# Reading a minibinder interface on alkaline shock protein 23

The target is alkaline shock protein 23 from the Terrabacteria group of bacteria, and the sequence used here may represent a single domain of it. The site is largely helical, with a strand and loops alongside, and it mixes hydrophobic side chains with charged ones.

Target sequence: MEENNIIDDYGSVKISEEVVAIIAGIAATDVPGVAGMSGGIAGGIAEILGRKNLSKGVKVEVGEKEAAIDLYIIVEYGARIPEVAWDIQDKVKSTVQEMTGLNVVEVNIHIQGVNFDKEIKKDSETK

The starting design, an 85-residue minibinder: SPSRAKLEKLLKKALATYKIFFAMFEADPSDDDVMRNVSNYAMVVLLLARKLGKTEDFEKVKQAYRDLAEKYGYEGYIAYAYINQ

Here is the predicted structure of the unmutated complex.
């Protein structure tokens, strides 16, 4: 039996990469400066489900007791990207480790784009 | 910043998303992708609720997860122990 373990008062419990990805996604989107996630899943009903899915733009590899997380992020216009990236790494690592007991060995941030719509509509003079 | 306040915010997000998928599931219980998302989000909600000491407030979510796990024939690999407290 292969184990992707949660280690706490109840011993070990297998946890799927999809659950870990959801946890990482909600933690990441809670960071100020994150406009959303960039997920490349195409088409039809899958696209509708993908828009609602908080694991969108999250790739997780779970080993026996470790996790490696890749996040594909859209940032808000004017965000200080290095600071936002560090905040995401810290928030995602701590949340995933606290909730799952996995040792998060890396959190890789991939900036896929910038959300201009809000800033363009409201105020473009901040440049 | 307080870990509890941040976990409560994450719980609200997960629960909101769970409710969306659950409404879709009620409309079409035969959709495997919707059902899988209901199960996954139920687990995330219950993990957050457990950390916050609020598991009793989410009995409907716990029952929905248990029903899905029993119907689709697996019990121990998606944190079943947390659900059966």
């Amino acid at each position: 039996m292969e184990e992707n373990n949660i280690i706490d008062d109840y011993g070990s419990v297998k946890i799927s990469e999809e659950v870990v990805a959801i946890i990482a996604g909600i933690a990441a989107t809670d960071v100020p400066g994150v406009a959303g996630m960039s997920g490349g899943i195409a088409g039809g009903i899958a696209e509708i489900l993908g828009r609602k899915n908080l694991s969108k733009g999250v790739k997780v590899e779970v080993g026996e007791k470790e996790a490696a997380i890749d996040l594909y992020i859209i940032v808000e216009y004017g965000a200080r990207i290095p600071e936002v990236a560090w905040d995401i790494q810290d928030k995602v690592k701590s949340t995933v480790q606290e909730m799952t007991g996995l040792n998060v060995v890396e959190v890789n941030i991939h900036i896929q784009g910038v959300n201009f719509d809000k800033e363009i509509k409201k105020d473009s003079e901040t440049k | 910043s307080p870990s509890r306040a941040k976990l409560e915010k994450l719980l609200k997000k997960a629960l909101a998303t769970y409710k969306i998928f659950f409404a879709m599931f009620e409309a079409d219980p035969s959709d495997d992708d919707v059902m899988r998302n209901v199960s996954n989000y139920a687990m995330v909600v219950l993990l957050l609720a457990r950390k916050l000491g609020k598991t009793e407030d989410f009995e409907k979510v716990k029952q929905a997860y248990r029903d899905l796990a029993e119907k689709y024939g697996y019990e121990g690999y998606i944190a079943y122990a947390y659900i059966n407290q």

All structures and outcomes here are computed predictions, and none has been tested by experiment. Each step makes one or two changes to the binder and compares the result with the template, meaning the best design so far.

## Helix 1 and its neighbours

Step 1 tries Lys13Gly, and predicted affinity is severely compromised. In the template, binder Lys13 reaches from helix 1 to form a salt bridge with target Asp30. With glycine there, the complex has no reliable predicted arrangement. Glycine removes the charge and the whole side chain, and it also tends to destabilize helices, so several causes are possible.

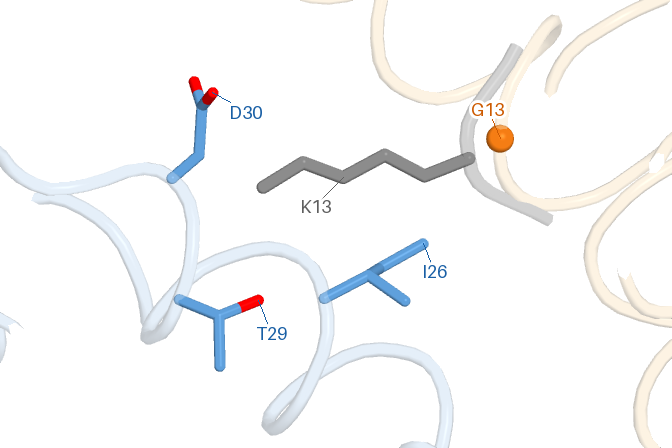
Lys13Gly laid onto the template's pose near target Ile26, Thr29 and Asp30, with the old side chain in gray, the new residue in orange and target residues in blue. Each close-up shows one of several predicted models, with close polar atoms joined by dashes; the text goes by what most predictions agree on, which may be fewer bonds.

Step 2, Lys13Asn, amounts to a large predicted setback. Again the binder cannot be placed with confidence. Asparagine is polar, but it is short, neutral and a modest helix former, which suggests that this template depends on lysine's reach, charge or helical preference.

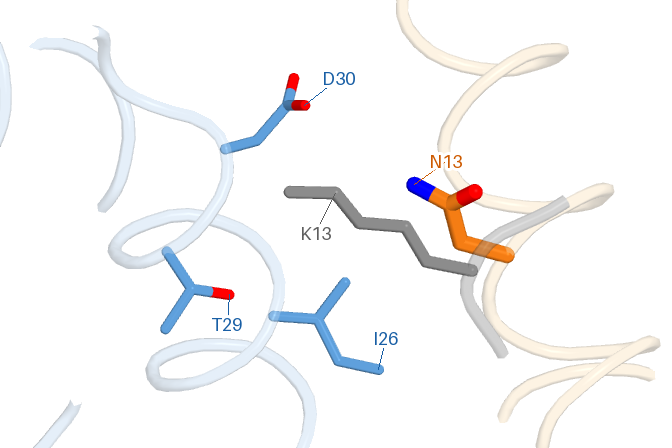
Lys13Asn beside target Ile26, Thr29 and Asp30.

Built into the template in step 3, Ala14Phe/Tyr77Asp loosens predicted binding. Binder Ala14, on helix 1, only grazes target Ile26, while binder Tyr77 lies in a loop against target Lys14. The variant gives no dependable pose. A phenyl ring may be too bulky for alanine's place, but its effect cannot be separated from that of the loop change.

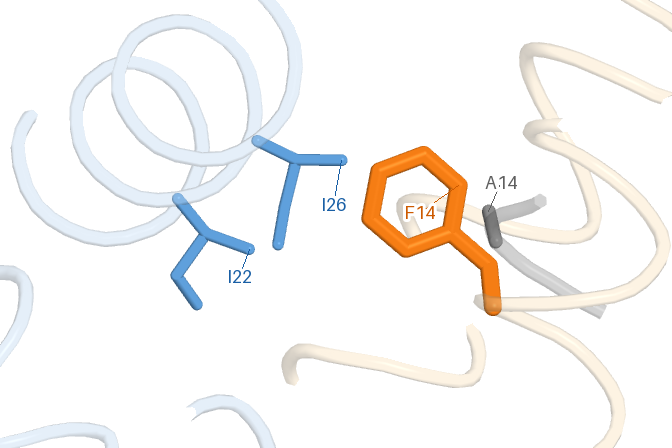
Ala14Phe with target Ile22 and Ile26.

In step 4, the prediction places Ile20Lys/Leu47Lys far below the template. Binder Ile20, on helix 1, rests against target Lys52, and binder Leu47, on helix 2, lightly meets target Ile6, Ile15, Val19, Ile23 and Met99. No trustworthy pose emerges. Plausibly, one new lysine faces a like charge while the other is stranded among hydrophobic groups.

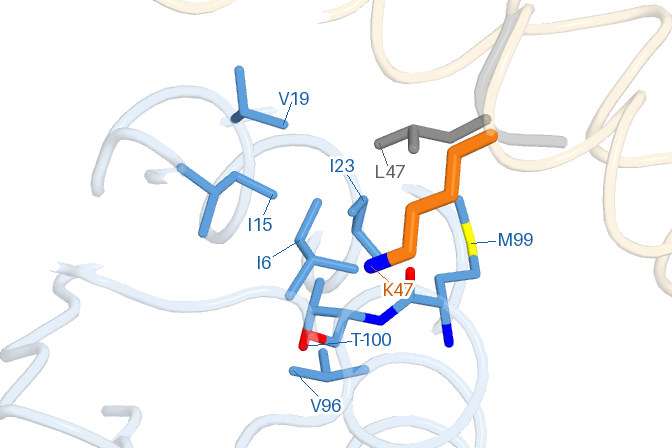
Leu47Lys laid onto the template's pose, among target residues including Ile15, Val19, Ile23 and Met99.

For step 5, consider Leu7Arg. Relative to the template, expected affinity is lowered. Binder Leu7, on helix 1, just brushes target Glu98, so an arginine might seem well placed for a salt bridge. Yet the variant's placement is uncertain, and that faint original contact does not explain the loss.

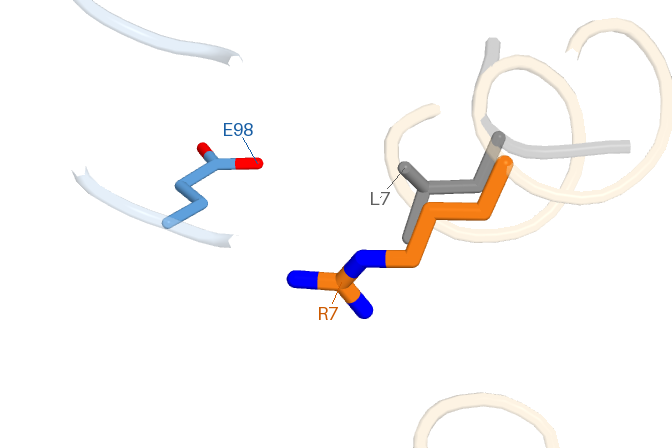
Leu7Arg near target Glu98.

## The middle of helix 2 and the facing target loop

Compared with the template, the binder carrying Thr17Asp/Tyr41Asp in step 6 shows a large loss of predicted affinity. Binder Thr17, on helix 1, leans on target Leu54. Binder Tyr41, on helix 2, sits against target Ile22 and Leu54 and hydrogen bonds to target Asn53 and the Leu54 backbone. The variant has no convincing pose, perhaps because carboxylates are costly to strip of water beside such hydrophobic residues.

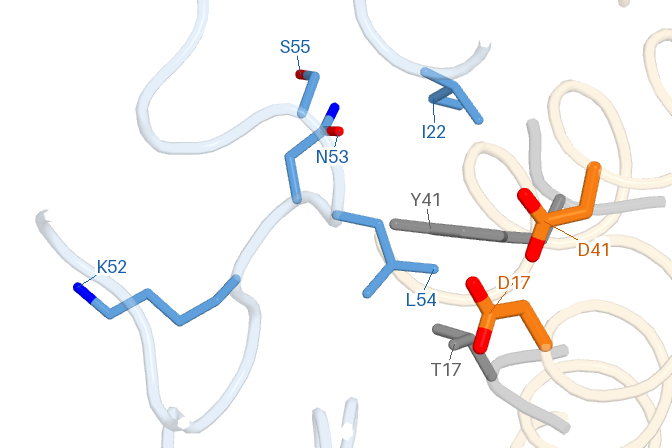
Thr17Asp and Tyr41Asp with target Ile22, Lys52, Asn53, Leu54 and Ser55.

Step 7 makes Tyr41Glu alone, and modelled affinity is badly compromised. There is again no secure pose. Glutamate can accept hydrogen bonds, but it offers no ring to lay against target Ile22 and Leu54. An acid at binder position 41 is thus enough for a large predicted loss, even with Thr17 intact.

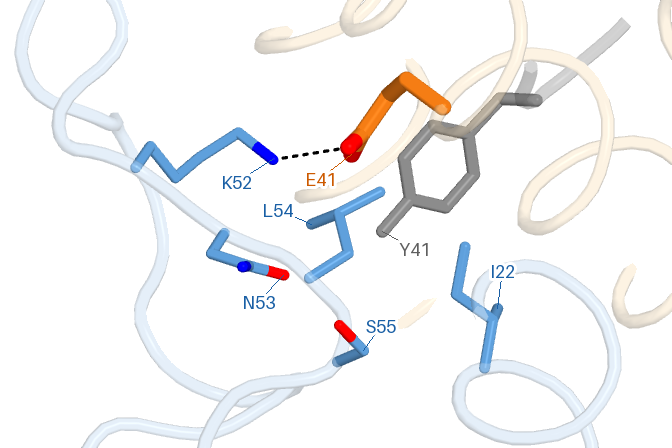
Tyr41Glu facing target Ile22 and the stretch from Lys52 to Ser55.

## The binder's C-terminal region and the target strand

Step 8, Tyr82Leu, comes out as a neutral change in predicted binding. Binder Tyr82, on helix 4, lies against target Tyr10, whereas the leucine finds no lasting partner. This aromatic contact appears dispensable here, and with no gain from the swap, the template keeps its tyrosine.

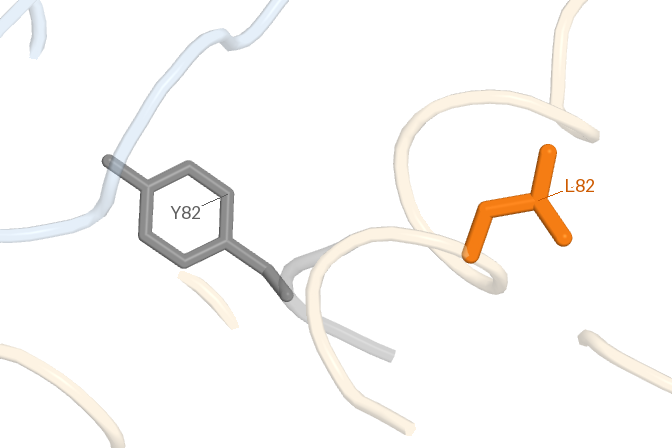
Tyr82Leu with the old binder laid onto the new pose and no target residue near enough to draw.

Introduced in step 9, Tyr77Asn preserves predicted binding. The binder loop trades firm contact with target Lys14 for glancing contact with target Lys14, Ser16 and Val19. Elsewhere, binder Tyr82 gains target Ser12 and Val13, while binder Thr17 and Asp33 let go of target Leu54 and Leu49, respectively. These differences may cancel, and the change is not kept.

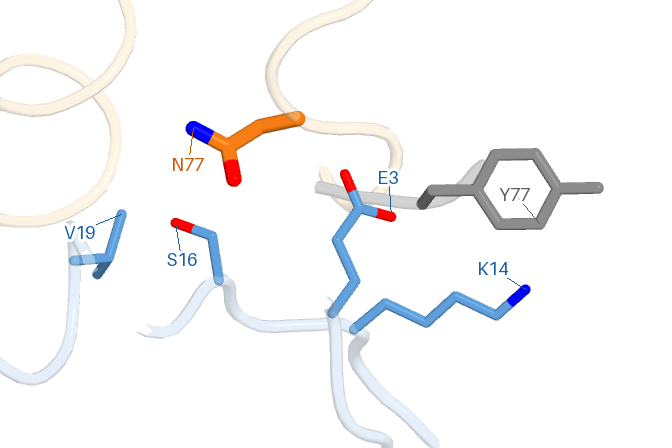
Tyr77Asn near target Lys14, Ser16 and Val19, with the old binder laid onto the new pose.

## Charged residues and the binder's ends

In step 10, the calculation ranks Lys13Tyr/Arg36Asn far below the template. Both original residues form salt bridges, binder Lys13 with target Asp30 and binder Arg36, on helix 2, with target Glu18. Their neutral replacements leave the pose unresolved. This agrees with the earlier sensitivity of position 13, though either change could contribute.

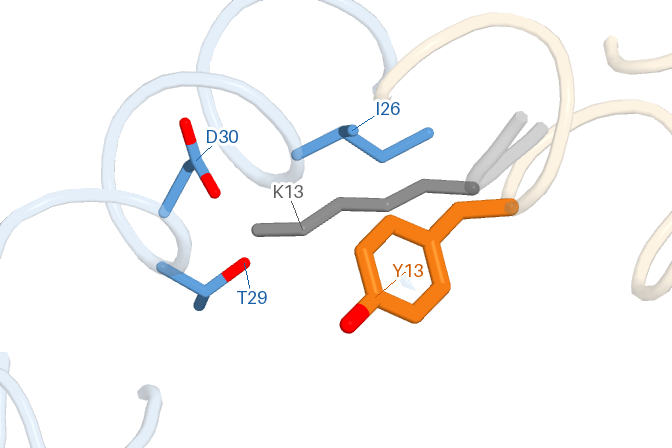
Lys13Tyr beside target Ile26, Thr29 and Asp30.

Take Lys9Arg/Gln85Leu for step 11. Predicted affinity is raised, and this variant replaces the starting design as the template. On helix 1, binder Arg9 retains the salt bridge that lysine makes with target Asp30, although it sits near the like charge of target Lys91. Neither glutamine nor leucine at the binder's C-terminus holds a steady contact at this stage.

The pose shifts, and binder Lys6 gains a hydrogen bond to target Thr95. Binder Ile20 leaves target Lys52, and binder Phe21 and Asp33 leave target Leu49. Arginine's broad guanidinium group may suit the aspartate better, but neither change is tested alone.

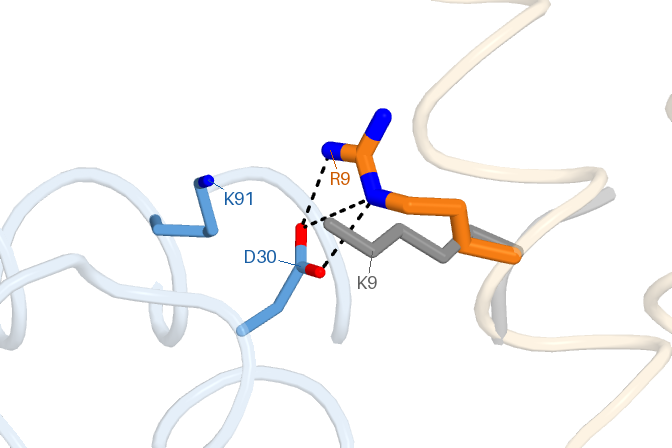
Lys9Arg with target Asp30 and Lys91.

Against this new template, the binder carrying Pro2Val/Lys6Ala in step 12 shows a large gain in predicted affinity, and both changes are carried forward. Binder Pro2, in the N-terminal loop, has no stable partner. Valine instead settles against target Ser94, Thr95 and Glu98, and its backbone hydrogen bonds to that glutamate. Unlike proline, valine has a backbone NH to donate.

On helix 1, binder Lys6 gives up its hydrogen bond to target Thr95, its salt bridge with target Glu98 and its contact with target Lys91. The alanine only skims target Asp30 and Lys91, and in the shifted pose binder Arg9 presses against Asp30. Removing a long, positive side chain beside a target lysine may help the N-terminus settle, but the credit belongs to the pair.

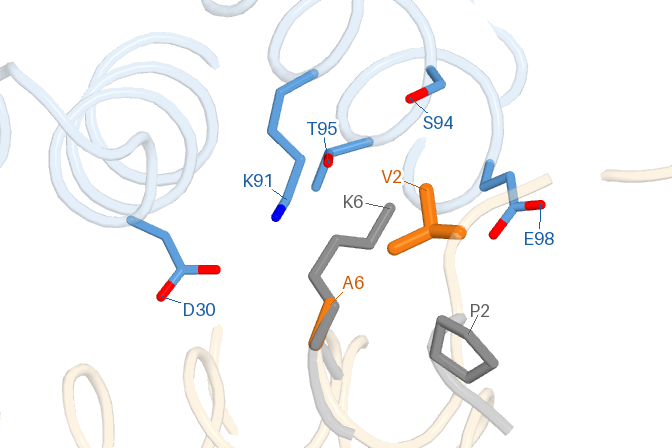
Pro2Val and Lys6Ala with target Asp30, Lys91, Ser94, Thr95 and Glu98.

## Along helix 2

Step 13 brings Arg36Met/Tyr77Phe, and computed affinity is essentially unaltered. Binder position 36 loses its salt bridge with target Glu18, position 77 loses target Lys14, and neither new residue makes a consistent contact. The hydrogen bond from binder Asn40 to target Glu18 also disappears. These interactions seem to matter little in this template, which stays as it is.

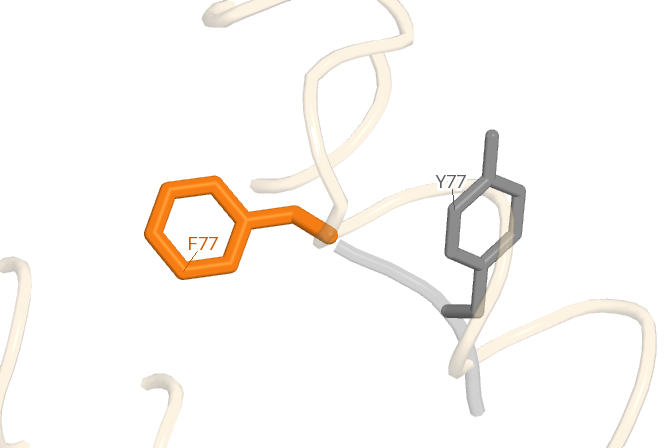
Tyr77Phe with the old binder laid onto the new pose and no target residue within drawing range.

Step 14, Asn40Lys/Tyr80Lys, is a major setback for predicted binding. Binder Asn40 hydrogen bonds to target Glu18 and touches target Val19. The lysine lies along target Glu18 and Ile22 without forming a salt bridge. Binder position 80, on helix 4, has no steady target contact either way.

Since step 13 sheds the same hydrogen bond at no evident cost, its loss is an unlikely explanation. Lysine may fit poorly at position 40, or replacing Tyr80 may disturb the binder's own fold.

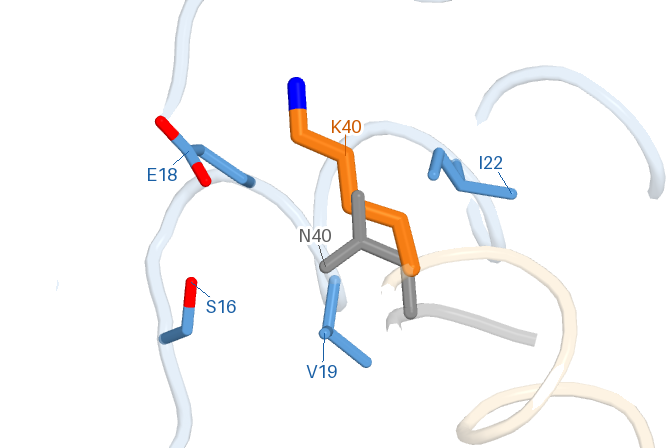
Asn40Lys among target Ser16, Glu18, Val19 and Ile22.

Added in step 15, Lys51Ala/Ala79Val leaves modelled binding about the same and is not adopted. Binder Lys51 lies against target Glu98 and hydrogen bonds to its backbone, and alanine does neither. Position 79, on helix 4, has no regular partner before or after. Binder Thr17 gains target Leu54, while target Asp30 loses its packing with binder Arg9 and its salt bridge with binder Lys13. That bridge therefore looks optional in this pose.

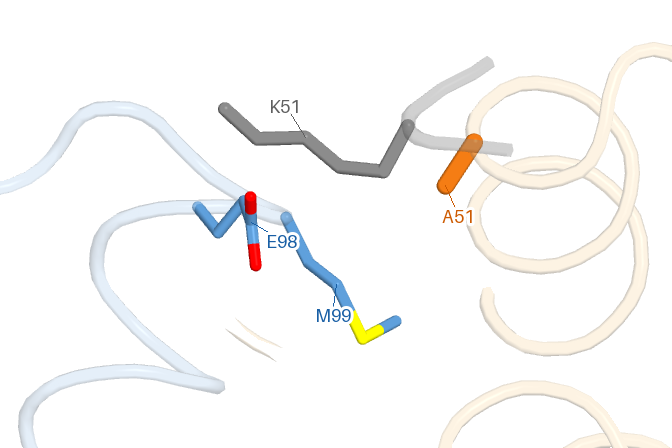
Lys51Ala near target Glu98 and Met99.

In step 16, the prediction puts Leu48Ala above the template, and the change is kept. Binder Leu48 bears on target Met99, which the alanine scarcely reaches. As the pose shifts, however, binder Leu7 and Leu10 close onto that methionine, and binder Tyr82 picks up target Val13. Target Asp30 loses contact with binder Leu10 and its salt bridge with binder Lys13.

A reasonable inference is that the smaller residue makes room for helix 1 to engage the methionine. A side chain can make a hydrophobic contact and still obstruct a better arrangement.

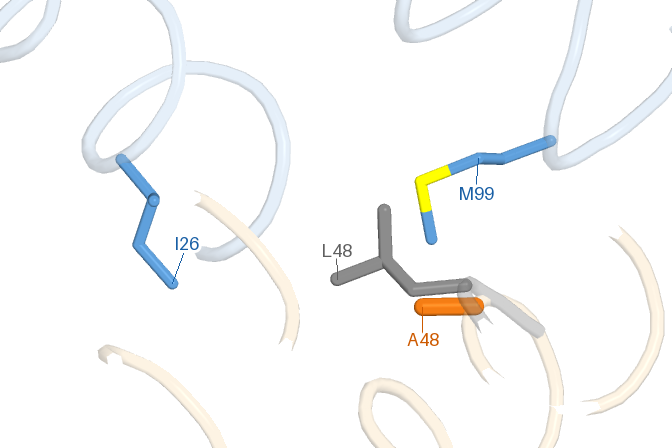
Leu48Ala with target Ile26 and Met99.

Now consider Val44Tyr in step 17. Expected affinity drops far below the template's. Binder Val44 nestles against target Ile22 and Ile23, a good match of compact, branched hydrocarbons. With tyrosine, no credible pose is found, probably because this spot cannot accommodate a large ring tipped with a hydroxyl.

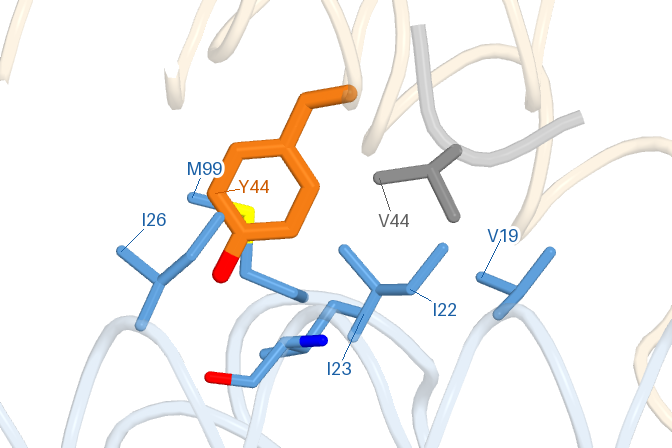
Val44Tyr among target Val19, Ile22, Ile23, Ile26 and Met99.

## Helices 1 and 2 together

Compared with the template, the binder carrying Lys13Tyr/Ala48Thr in step 18 loses predicted affinity. Binder Lys13 by now rests on target Ile26, whereas the tyrosine meets target Leu49 and Leu54 in a shifted pose. Binder Thr48, like alanine, makes only faint contact with target Met99.

Binder Ser3 and Asn40 gain hydrogen bonds to target Asp30 and Ser16, respectively, and binder Val44 gains target Val19. However, binder Val2 leaves target Ser94, and binder Arg9 loses both its packing and its salt bridge with target Asp30. The new contacts apparently do not repay these losses.

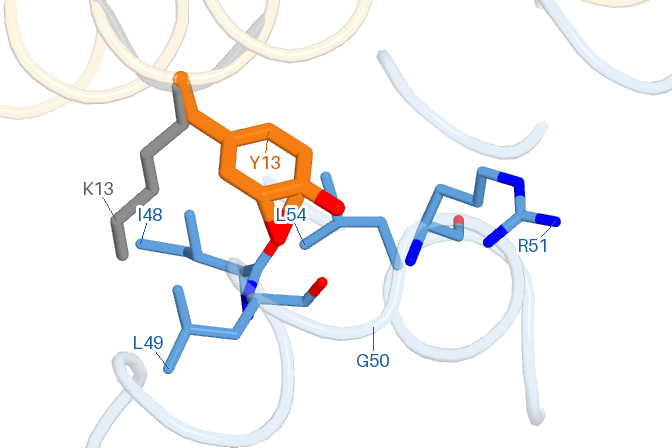
Lys13Tyr near target Ile48, Leu49 and Leu54, with the old binder laid onto the new pose.

Step 19 tries Arg9His/Ala48Ser, and predicted affinity is compromised. Binder His9 still touches target Asp30, but this shorter, mostly neutral residue forms no salt bridge. Binder Ser48 brings a polar side chain against target Met99. Binder Leu10 gains target Ile23 and binder Lys51 forms a salt bridge with target Glu98, while binder Val2 loses target Thr95. The missing charge at position 9, the added polarity at 48, or both could be responsible.

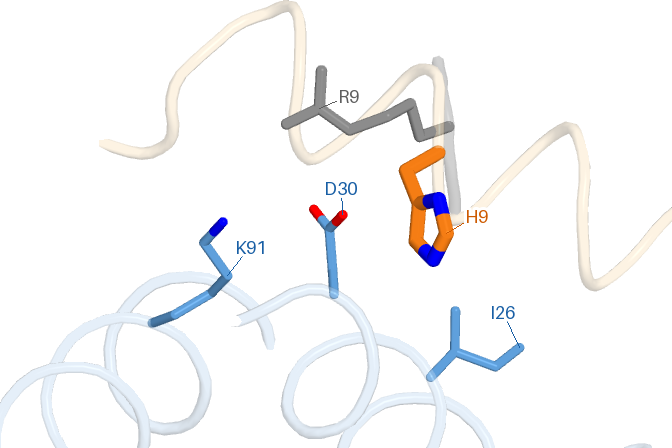
Arg9His with target Ile26, Asp30 and Lys91.

## The whole interface

The best design is the one from step 16, carrying Pro2Val/Lys6Ala/Lys9Arg/Leu48Ala/Gln85Leu. It is predicted to bind far better than the starting design, and its interface is modelled with confidence.

Final sequence: SVSRAALERLLKKALATYKIFFAMFEADPSDDDVMRNVSNYAMVVLLAARKLGKTEDFEKVKQAYRDLAEKYGYEGYIAYAYINL

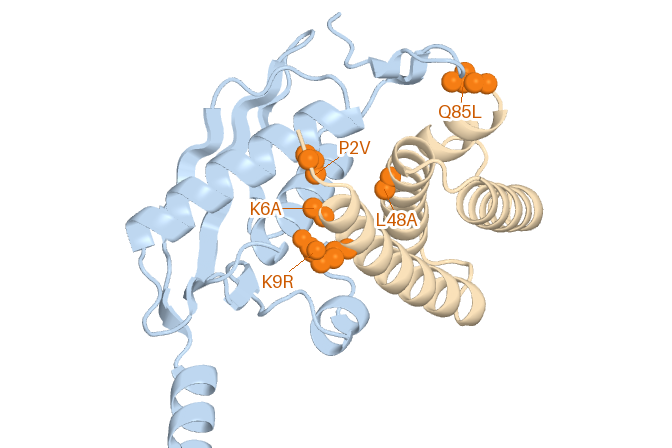
The final complex, with the target in pale blue, the binder in pale orange and the side chains that differ from the start as orange spheres.

The predictions favor a hydrophobic centre with carefully sized side chains. On helix 2, that means aromatic Tyr41 against target Ile22, compact Val44 against target Ile22 and Ile23, and Met43 against target Val19. They prefer alanine to leucine at binder position 48, with binder Leu7 and Leu10 covering target Met99. Further along helix 1, binder Ile20, Phe21 and Met24 meet the patch formed by target Ile45, Ile48 and Leu49.

Near the binder's N-terminus, they favor valine at position 2, against target Ser94, Thr95 and Glu98, together with alanine at 6. They also favor a long, positive residue at 9 to pair with target Asp30, although these preferences all come from paired changes. Binder Lys13 is worth keeping: every variant that replaces it fares worse, even once it rests on target Ile26 without its salt bridge.

The edges look more forgiving. Binder Ile78, Tyr82 and Leu85 line the target from Tyr10 to Lys14, and some replacements at binder positions 36, 51, 77, 79 and 82 leave predicted affinity level. What the predictions discourage most directly is an acid at binder position 41, a bulky ring at 44, arginine at 7, and glycine or asparagine at 13. Lysines at 20 and 47, or at 40 and 80, are also disfavored, at least in those combinations.